Side-chain swaps in a minibinder against the UPF0235 protein HY699_03725

The target is HY699_03725, a UPF0235 family protein from a Deltaproteobacteria bacterium, and the binder is a 76-residue minibinder. All structures and binding effects described here come from computation, and none is an experimental finding.

Target sequence: MSTGFLTTTPGTVRVRIRLQPRASHNRIVGWHGQALKAQVTAPPVEGEANAALVRLVARAVELPPSAVRVVGGAKSREKLVEIETVSPADVAAQLERLAGGAVRVDKPEGPD

Starting binder: SKEKEKKLEELIEMLKDNFKDFIKFIIDLGKEIIEALKNGSLKPEKIKKEFEEQVEDFEETLILILKKIIKVLKNQ

Structure prediction before any mutation:
């Protein structure tokens, strides 16, 4: 089966992220190759951009931020993000759905 | 259909955001360069890298949005 960015360990999903900081919105844009293009409003300051990415991904898959971390590419615009979950298949399906749509996950006026 | 129209409107808004973000970046970069010249702190290699990365982001996002628009138009 096709498994471009899907989980490589039980209880986790890993996804490659192509991060665009300084965007006007926090959103998931779509697939850029095998990486998920994501926009965050945070400046291109390593700690701030990574924290914003963690929050975006967590909200997108409806998990707490503590379940999400950047595990590779901390200094790079291509990040490897790991999501801890009891349902890796559900999270992977949700990421695929979000990537296929025109989704504003975290509008400034959103639930938080 | 109404659902197709709504998707297109959202994609067009994303397209507009992409251009606004790039224009804002160009303006901000110009201000950064002027400030660096005044302070004698200009780092051309850093400026070039920042510019190249922002151009890449603009192009990548533009292409993604256009592909989504085309996909919506083909799914009649």
């Amino acid at each position: 089966m096709s498994t471009g960015f899907l989980t490589t360990t039980p209880g986790t999903v890993r996804v490659r992220i192509r991060l665009q900081p300084r965007a006007s919105h926090n959103r998931i844009v779509g697939w850029h190759g095998q990486a998920l293009k994501a926009q965050v409003t945070a400046p291109p300051v390593e700690g701030e951009a990574n924290a914003a990415l963690v929050r975006l991904v967590a909200r997108a898959v409806e998990l707490p931020p503590s379940a999400v971390r950047v595990v590779g590419g901390a200094k790079s615009r291509e990040k490897l993000v790991e999501i801890e979950t009891v349902s890796p298949a559900d999270v992977a399906a949700q990421l695929e759905r979000l990537a296929g749509g025109a989704v504003r996950v975290d509008k400034p006026e959103g639930p938080d | 259909s109404k659902e197709k129209e709504k998707k297109l409107e959202e994609l067009i808004e994303m397209l507009k955001d992409n251009f606004k973000d790039f224009i804002k970046f160009i303006i901000d970069l110009g201000k950064e360069i002027i400030e660096a010249l005044k302070n004698g702190s200009l780092k051309p290699e850093k400026i070039k890298k920042e510019f190249e990365e922002q151009v890449e982001d603009f192009e990548e996002t533009l292409i993604l949005i256009l592909k989504k628009i085309i996909k919506v138009l083909k799914n009649q």

The site is rich in basic residues. It spans target strands bearing Arg18, Gln20, Arg27, Val29, Gly30, His32 and Lys37, loops bearing Arg22 to His25 and Arg77, and a helical stretch around Ala99. The binder meets it with Met14, Asp17 and Asp21 on helix 1, and with Glu53, Glu56, Asp57, Glu60, Thr61, Leu64 and Lys68 on helix 2. Every swap is in the binder, and each mutant is compared with the parent, the best design up to that point.

(1) The predicted effect of F25R+D57E on binding is negative. In the parent, Phe25 only grazes target Arg22, while Asp57 lies against target Gln20 and forms salt bridges with Lys37 and Arg77. The mutant cannot be placed reliably on the target. Arginine may be repelled by Arg22, or the longer glutamate may overshoot its partners, but the swaps cannot be separated.

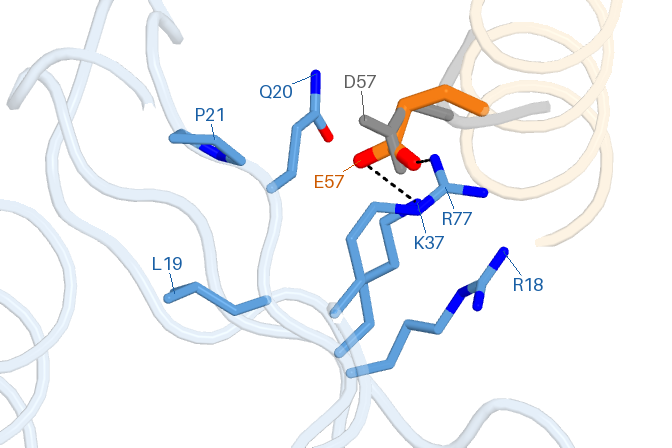
D57E near target Arg18, Gln20, Lys37 and Arg77, with the old side chain gray, the new one orange and target residues blue, as in all close-ups. Throughout, dashed lines are the polar contacts of just the one model drawn; the discussion ignores those that don't recur across predictions.

(2) The M14F variant is predicted to gain affinity for the target. Met14, on helix 1, rests against target Arg27 alone, whereas phenylalanine also reaches Val29 and Gln39. A broad, rigid ring probably covers the valine and the nonpolar stems of its neighbours better than a flexible chain does. This mutant becomes the parent.

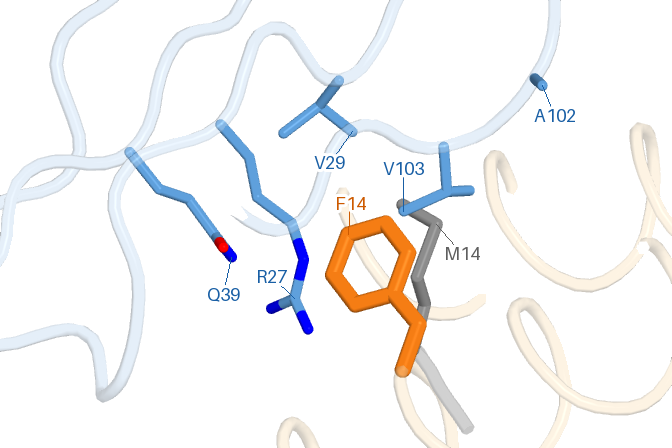
M14F with target Arg27, Val29 and Gln39.

(3) In the presence of E60P+K71I, modelled binding appears greatly diminished. Glu60, on helix 2, packs against target Arg18, His32 and Lys37, pairing with the charges of Arg18 and Lys37 and hydrogen bonding to His32. Lys71 has no lasting contact. No dependable complex emerges, plausibly because proline both removes the acid and disrupts the helix, although K71I may contribute.

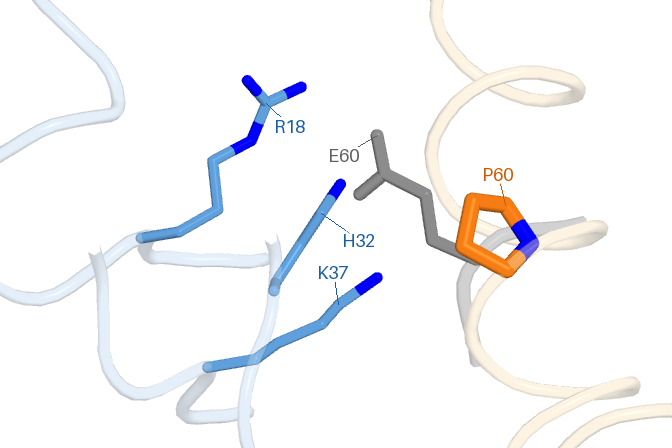
E60P with target Arg18, His32 and Lys37.

(4) The computed effect of E10W+E60W is strongly negative. Glu10, on helix 1, has no persistent partner on the target, and the mutant's position is too uncertain to assign new contacts. Tryptophan at 60 cannot replace the salt bridges to target Arg18 and Lys37 and may crowd them, though it is not tested alone.

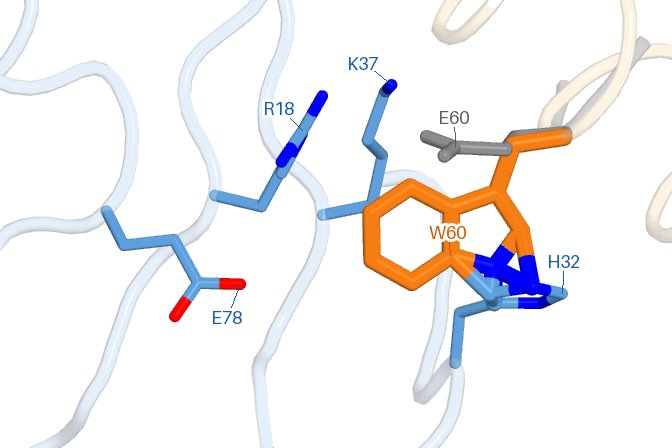
E60W among target Arg18, His32, Lys37 and Glu78.

(5) The F14L variant is expected to lose much of the parent's affinity. Leucine keeps the contact with target Arg27 but gives up Val29 and Gln39. Hydrophobicity alone seems insufficient here, and the reach and flat face of the ring are likely what matter.

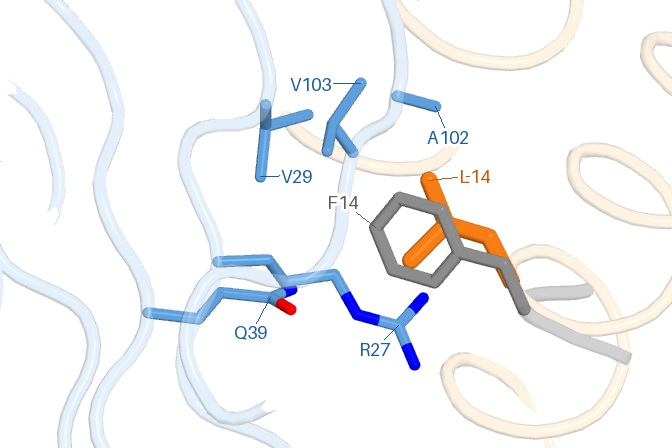
F14L beside target Arg27, Val29 and Gln39.

(6) With K7E, predicted binding appears unaffected. Neither lysine nor glutamate at this early position in helix 1 engages the target consistently, which probably explains why reversing the charge matters so little. The parent keeps Lys7.

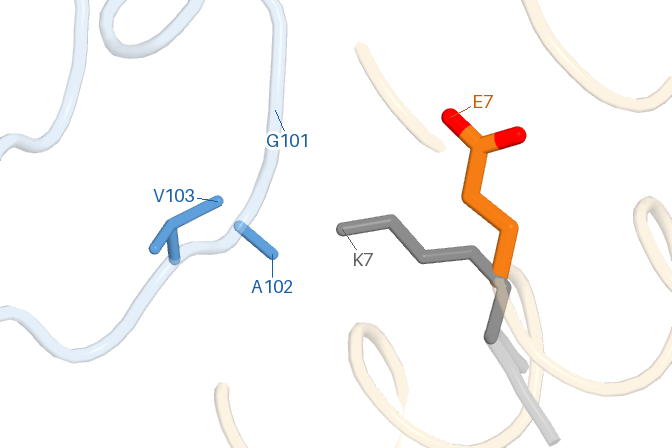
K7E with target Gly101, Ala102 and Val103.

(7) The modelled effect of D21N is neutral. Asp21, on helix 1, lies against target Ala23 and Ser24 and hydrogen bonds to the serine's side chain and backbone. Asparagine stays against Ala23 but bonds to the backbone of Arg22 instead. A small polar group appears to serve this loop with or without a charge. The parent keeps Asp21.

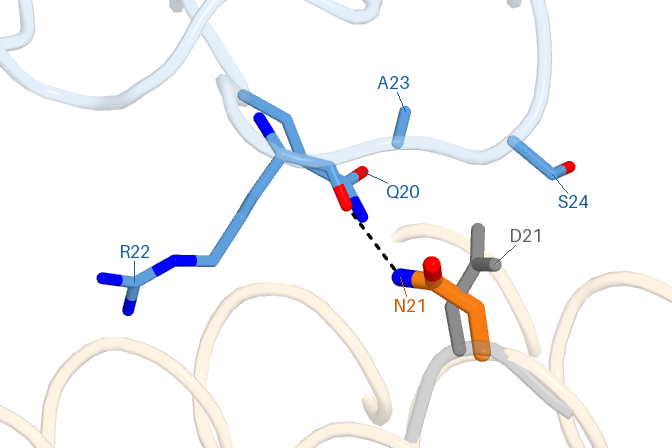
D21N beside target Arg22, Ala23 and Ser24.

(8) The D21F variant is predicted to lose affinity sharply. The ring lies along target Arg22, Ala23 and Ser24, but the aspartate's hydrogen bonds to Ser24 are gone. Together with D21N, this suggests that the loop needs a hydrogen-bonding partner and that nonpolar packing is a poor substitute.

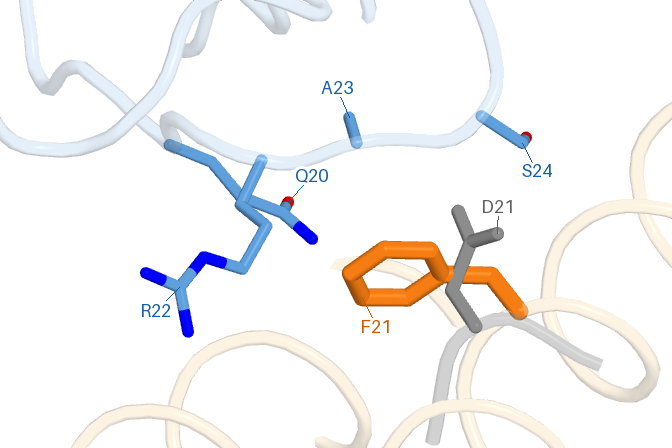
D21F alongside target Arg22, Ala23 and Ser24.

(9) In the presence of K71T, computed binding appears unchanged. Position 71 lies late in helix 2, and neither side chain holds a contact with the target, so the swap seems to leave the interface alone. It is not carried forward.

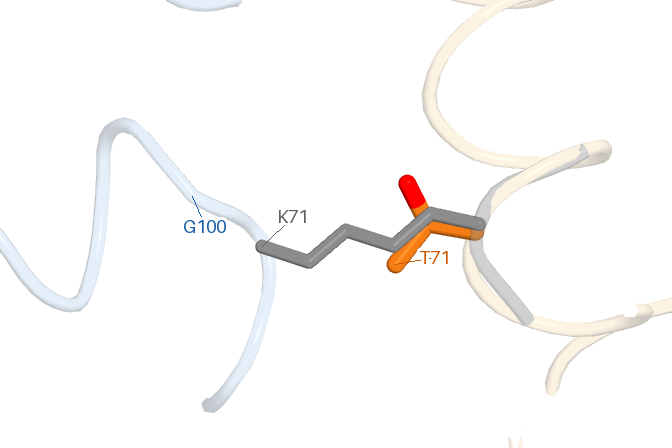
K71T with target Gly100.

(10) The predicted effect of E60D is negative. Aspartate still touches and hydrogen bonds to target His32, but loses the salt bridges to Arg18 and Lys37. Binder Leu64 also loses touch with Lys37. Since the charge is unchanged, the likely cause is a side chain one methylene too short.

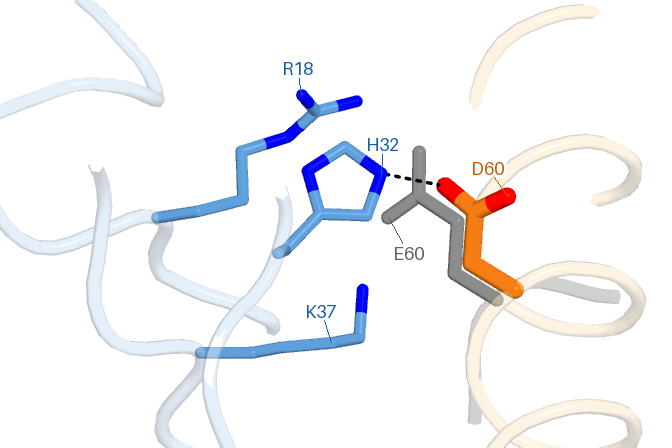
E60D near target Arg18, His32 and Lys37.

(11) The F14V+D57S variant is expected to lose affinity. Valine touches target Arg27 and Val103 but misses Val29 and Gln39. Serine stays against target Gln20, with a hydrogen bond to Arg77 in place of the salt bridges to Lys37 and Arg77. Reduced packing, lost charge pairing or both could be responsible.

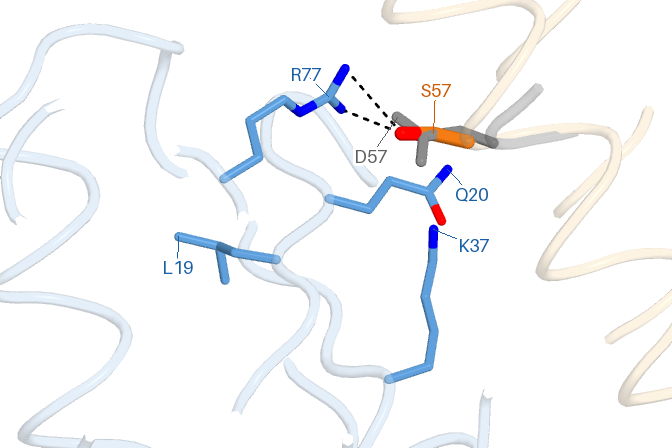
D57S with target Gln20, Lys37 and Arg77.

(12) With F14A+E56K, modelled binding appears diminished. Alanine reaches only target Arg27. On helix 2, Glu56 pairs with target Arg18 and Arg77, whereas lysine brings a like charge close to Arg18. Binder Glu60 also loses its packing against Arg18 and its hydrogen bond to His32. The contacts do not explain why this pair costs less than F14L alone.

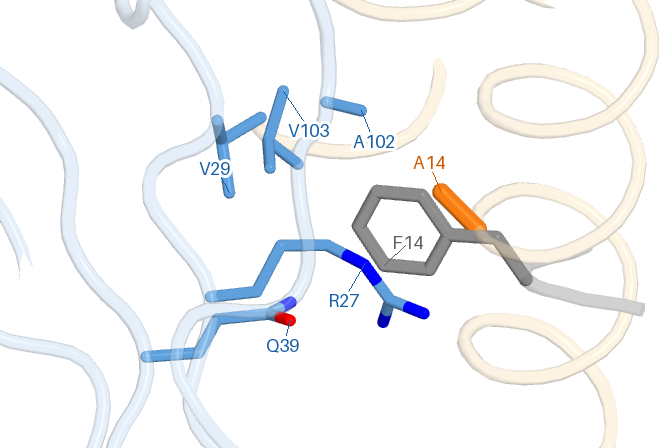
F14A near target Arg27, Val29 and Gln39.

(13) The computed effect of L64W is strongly negative. Leu64, on helix 2, fits against target Val29, Gly30 and Lys37, and the tryptophan mutant has no well-defined placement. Because glycine lacks a side chain, the leucine probably sits close to the target backbone, leaving little room for an indole.

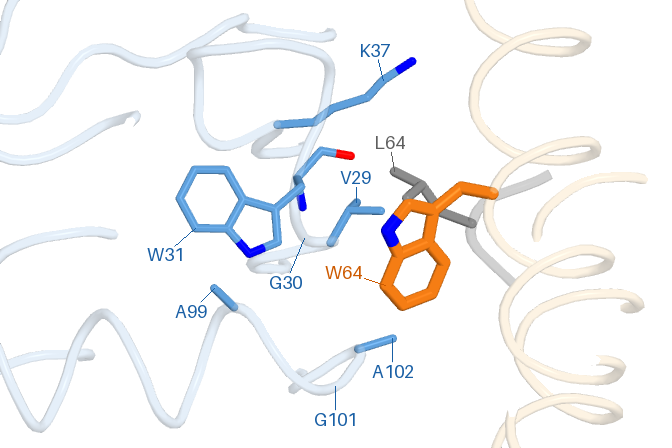
L64W among target Val29, Gly30, Trp31 and Lys37.

(14) The F14Y variant is predicted to lose affinity. Tyrosine retains target Arg27 and Val29 but no longer touches Gln39. Its hydroxyl gains no hydrogen bond to the target and may shift the ring, so an aromatic side chain is apparently not enough in itself.

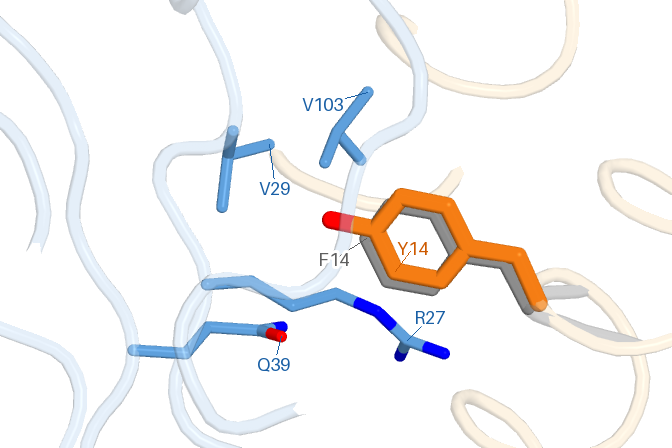
F14Y beside target Arg27, Val29 and Gln39.

(15) In the presence of E56D+K68R, predicted binding appears greatly diminished. Asp56 only brushes target Arg18, without the glutamate's salt bridges to Arg18 and Arg77. On helix 2, Lys68 hydrogen bonds to the backbone of target Val29, Ala99 and Gly101. Arginine keeps the bonds to Val29 and Ala99, drops Gly101 and leans on Ala102. Binder Leu64 also parts from target Lys37. Both swaps conserve charge, which points to geometry, but neither is isolated.

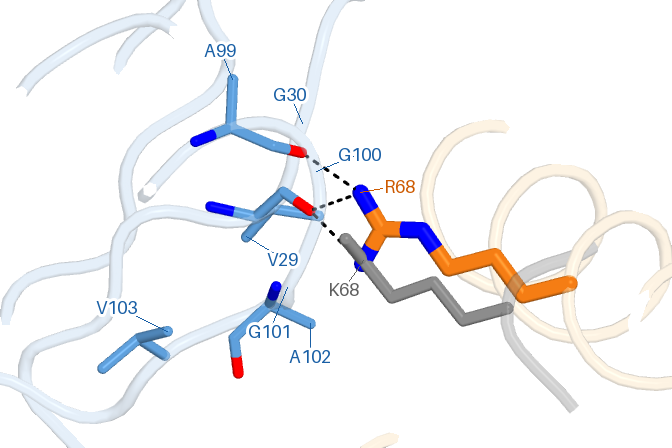
K68R with target Val29 and Ala99 to Val103.

(16) The modelled effect of K7A+D21Y is strongly negative. Lys7 has no steady partner to lose, whereas Asp21 hydrogen bonds to target Ser24, and the mutant yields no trustworthy complex. The tolerance of K7E and the cost of D21F make the bulky tyrosine the likelier cause, although K7A is not tested alone.

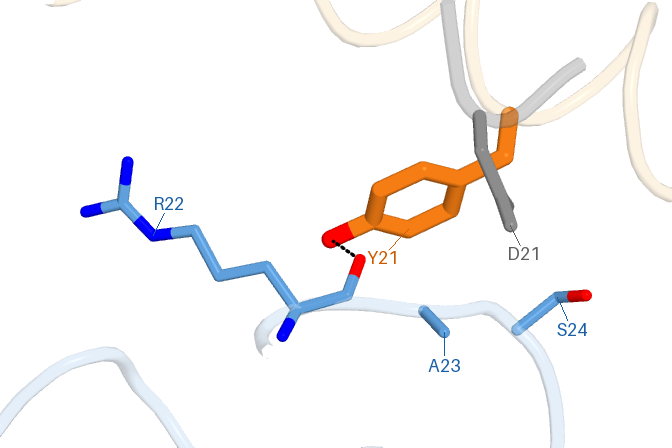
D21Y near target Arg22, Ala23 and Ser24.

(17) The F25V+Q54D variant is expected to gain affinity. Valine, like phenylalanine, only skims target Arg22. On helix 2, Gln54 has no stable contact, but aspartate forms a salt bridge with target Arg77. The surrounding network shifts as binder Glu53 and Asp57 gain salt bridges to target Arg18, and binder Glu60 stops packing against it. Binder Glu56 loses Arg77 and now lies near the like charge of target Glu78. The new charge pairs plausibly explain the gain, but neither swap can take sole credit. Both are carried into the new parent.

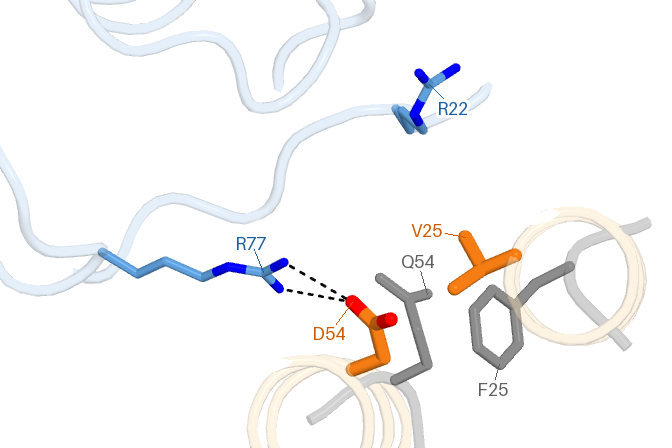
Q54D and F25V with target Arg22 and Arg77.

(18) With K7E introduced into this parent, computed binding again appears unaffected. Position 7 still makes no lasting contact. Binder Leu11 comes to touch target Ala102 as binder Phe14 leaves it, and binder Lys68 trades a backbone hydrogen bond from target Gly100 to Gly101. These exchanges seem to balance, and Lys7 stays.

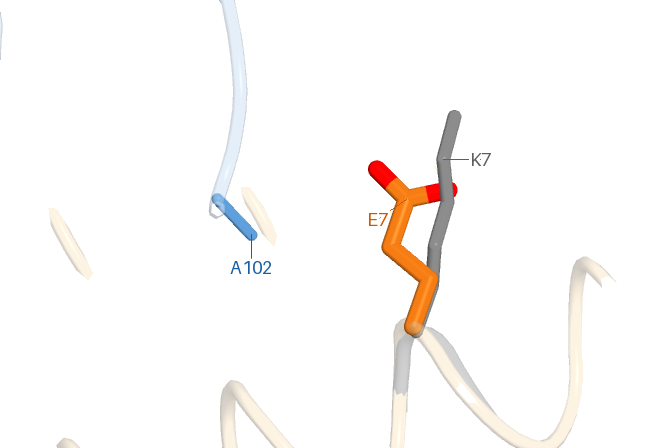
K7E with target Ala102.

(19) The predicted effect of E56Q is positive. Glu56 forms a salt bridge with target Arg18 but sits close to Glu78. Glutamine, of similar length, packs against Arg18 without that repulsion. Relief from the like charge probably outweighs the lost bridge, since binder Glu53 and Asp57 now pair with Arg18. The gain comes even though binder Asp17 loses contact with target Ser24 and binder Glu60 loses its hydrogen bond to His32. This swap is kept.

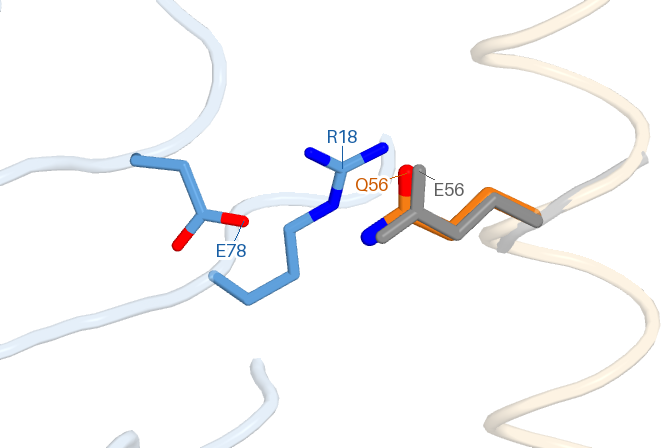
E56Q with target Arg18 and Glu78.

The best design overall is M14F+F25V+Q54D+E56Q. It is predicted to bind far better than the starting design, and its interface is modelled with confidence.

Final binder: SKEKEKKLEELIEFLKDNFKDFIKVIIDLGKEIIEALKNGSLKPEKIKKEFEEDVQDFEETLILILKKIIKVLKNQ

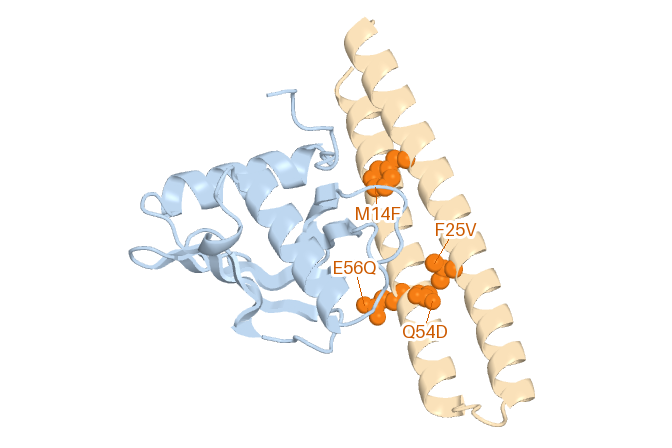
The final complex, with the target pale blue, the binder pale orange and the side chains that differ from the start as orange spheres.

On binder helix 1, the predictions favor phenylalanine at 14, covering target Arg27, Val29 and Gln39, over methionine, leucine or tyrosine. Position 21 suits a small hydrogen-bonding residue, aspartate or asparagine, against the target loop from Arg22 to Ser24, and aromatic rings are best avoided there. Binder Asp17 bonds to target His25 and Arg27, though it is never varied. Positions 7 and 71 tolerate the single swaps tried.

On binder helix 2, the predictions favor acids that reach the target's basic residues: Asp54 for Arg77, Asp57 for Arg18, Lys37 and Arg77, and a full-length glutamate at 60 for Lys37. Binder Glu50 and Glu53, also never varied, pair with target Arg22 and Arg18. Once other acids engage Arg18, position 56 does better as neutral glutamine, probably because target Glu78 is close. The favored design also retains Thr61 bonded to target Gln20, leucine at 64 over target Val29 and Gly30, and Lys68 bonded to the target backbone. The predictions advise against a bulky ring at 64 and against shortening the acid at 60, and, less certainly, against removing the acid at 57 or placing a positive charge beside target Arg18 or Arg22.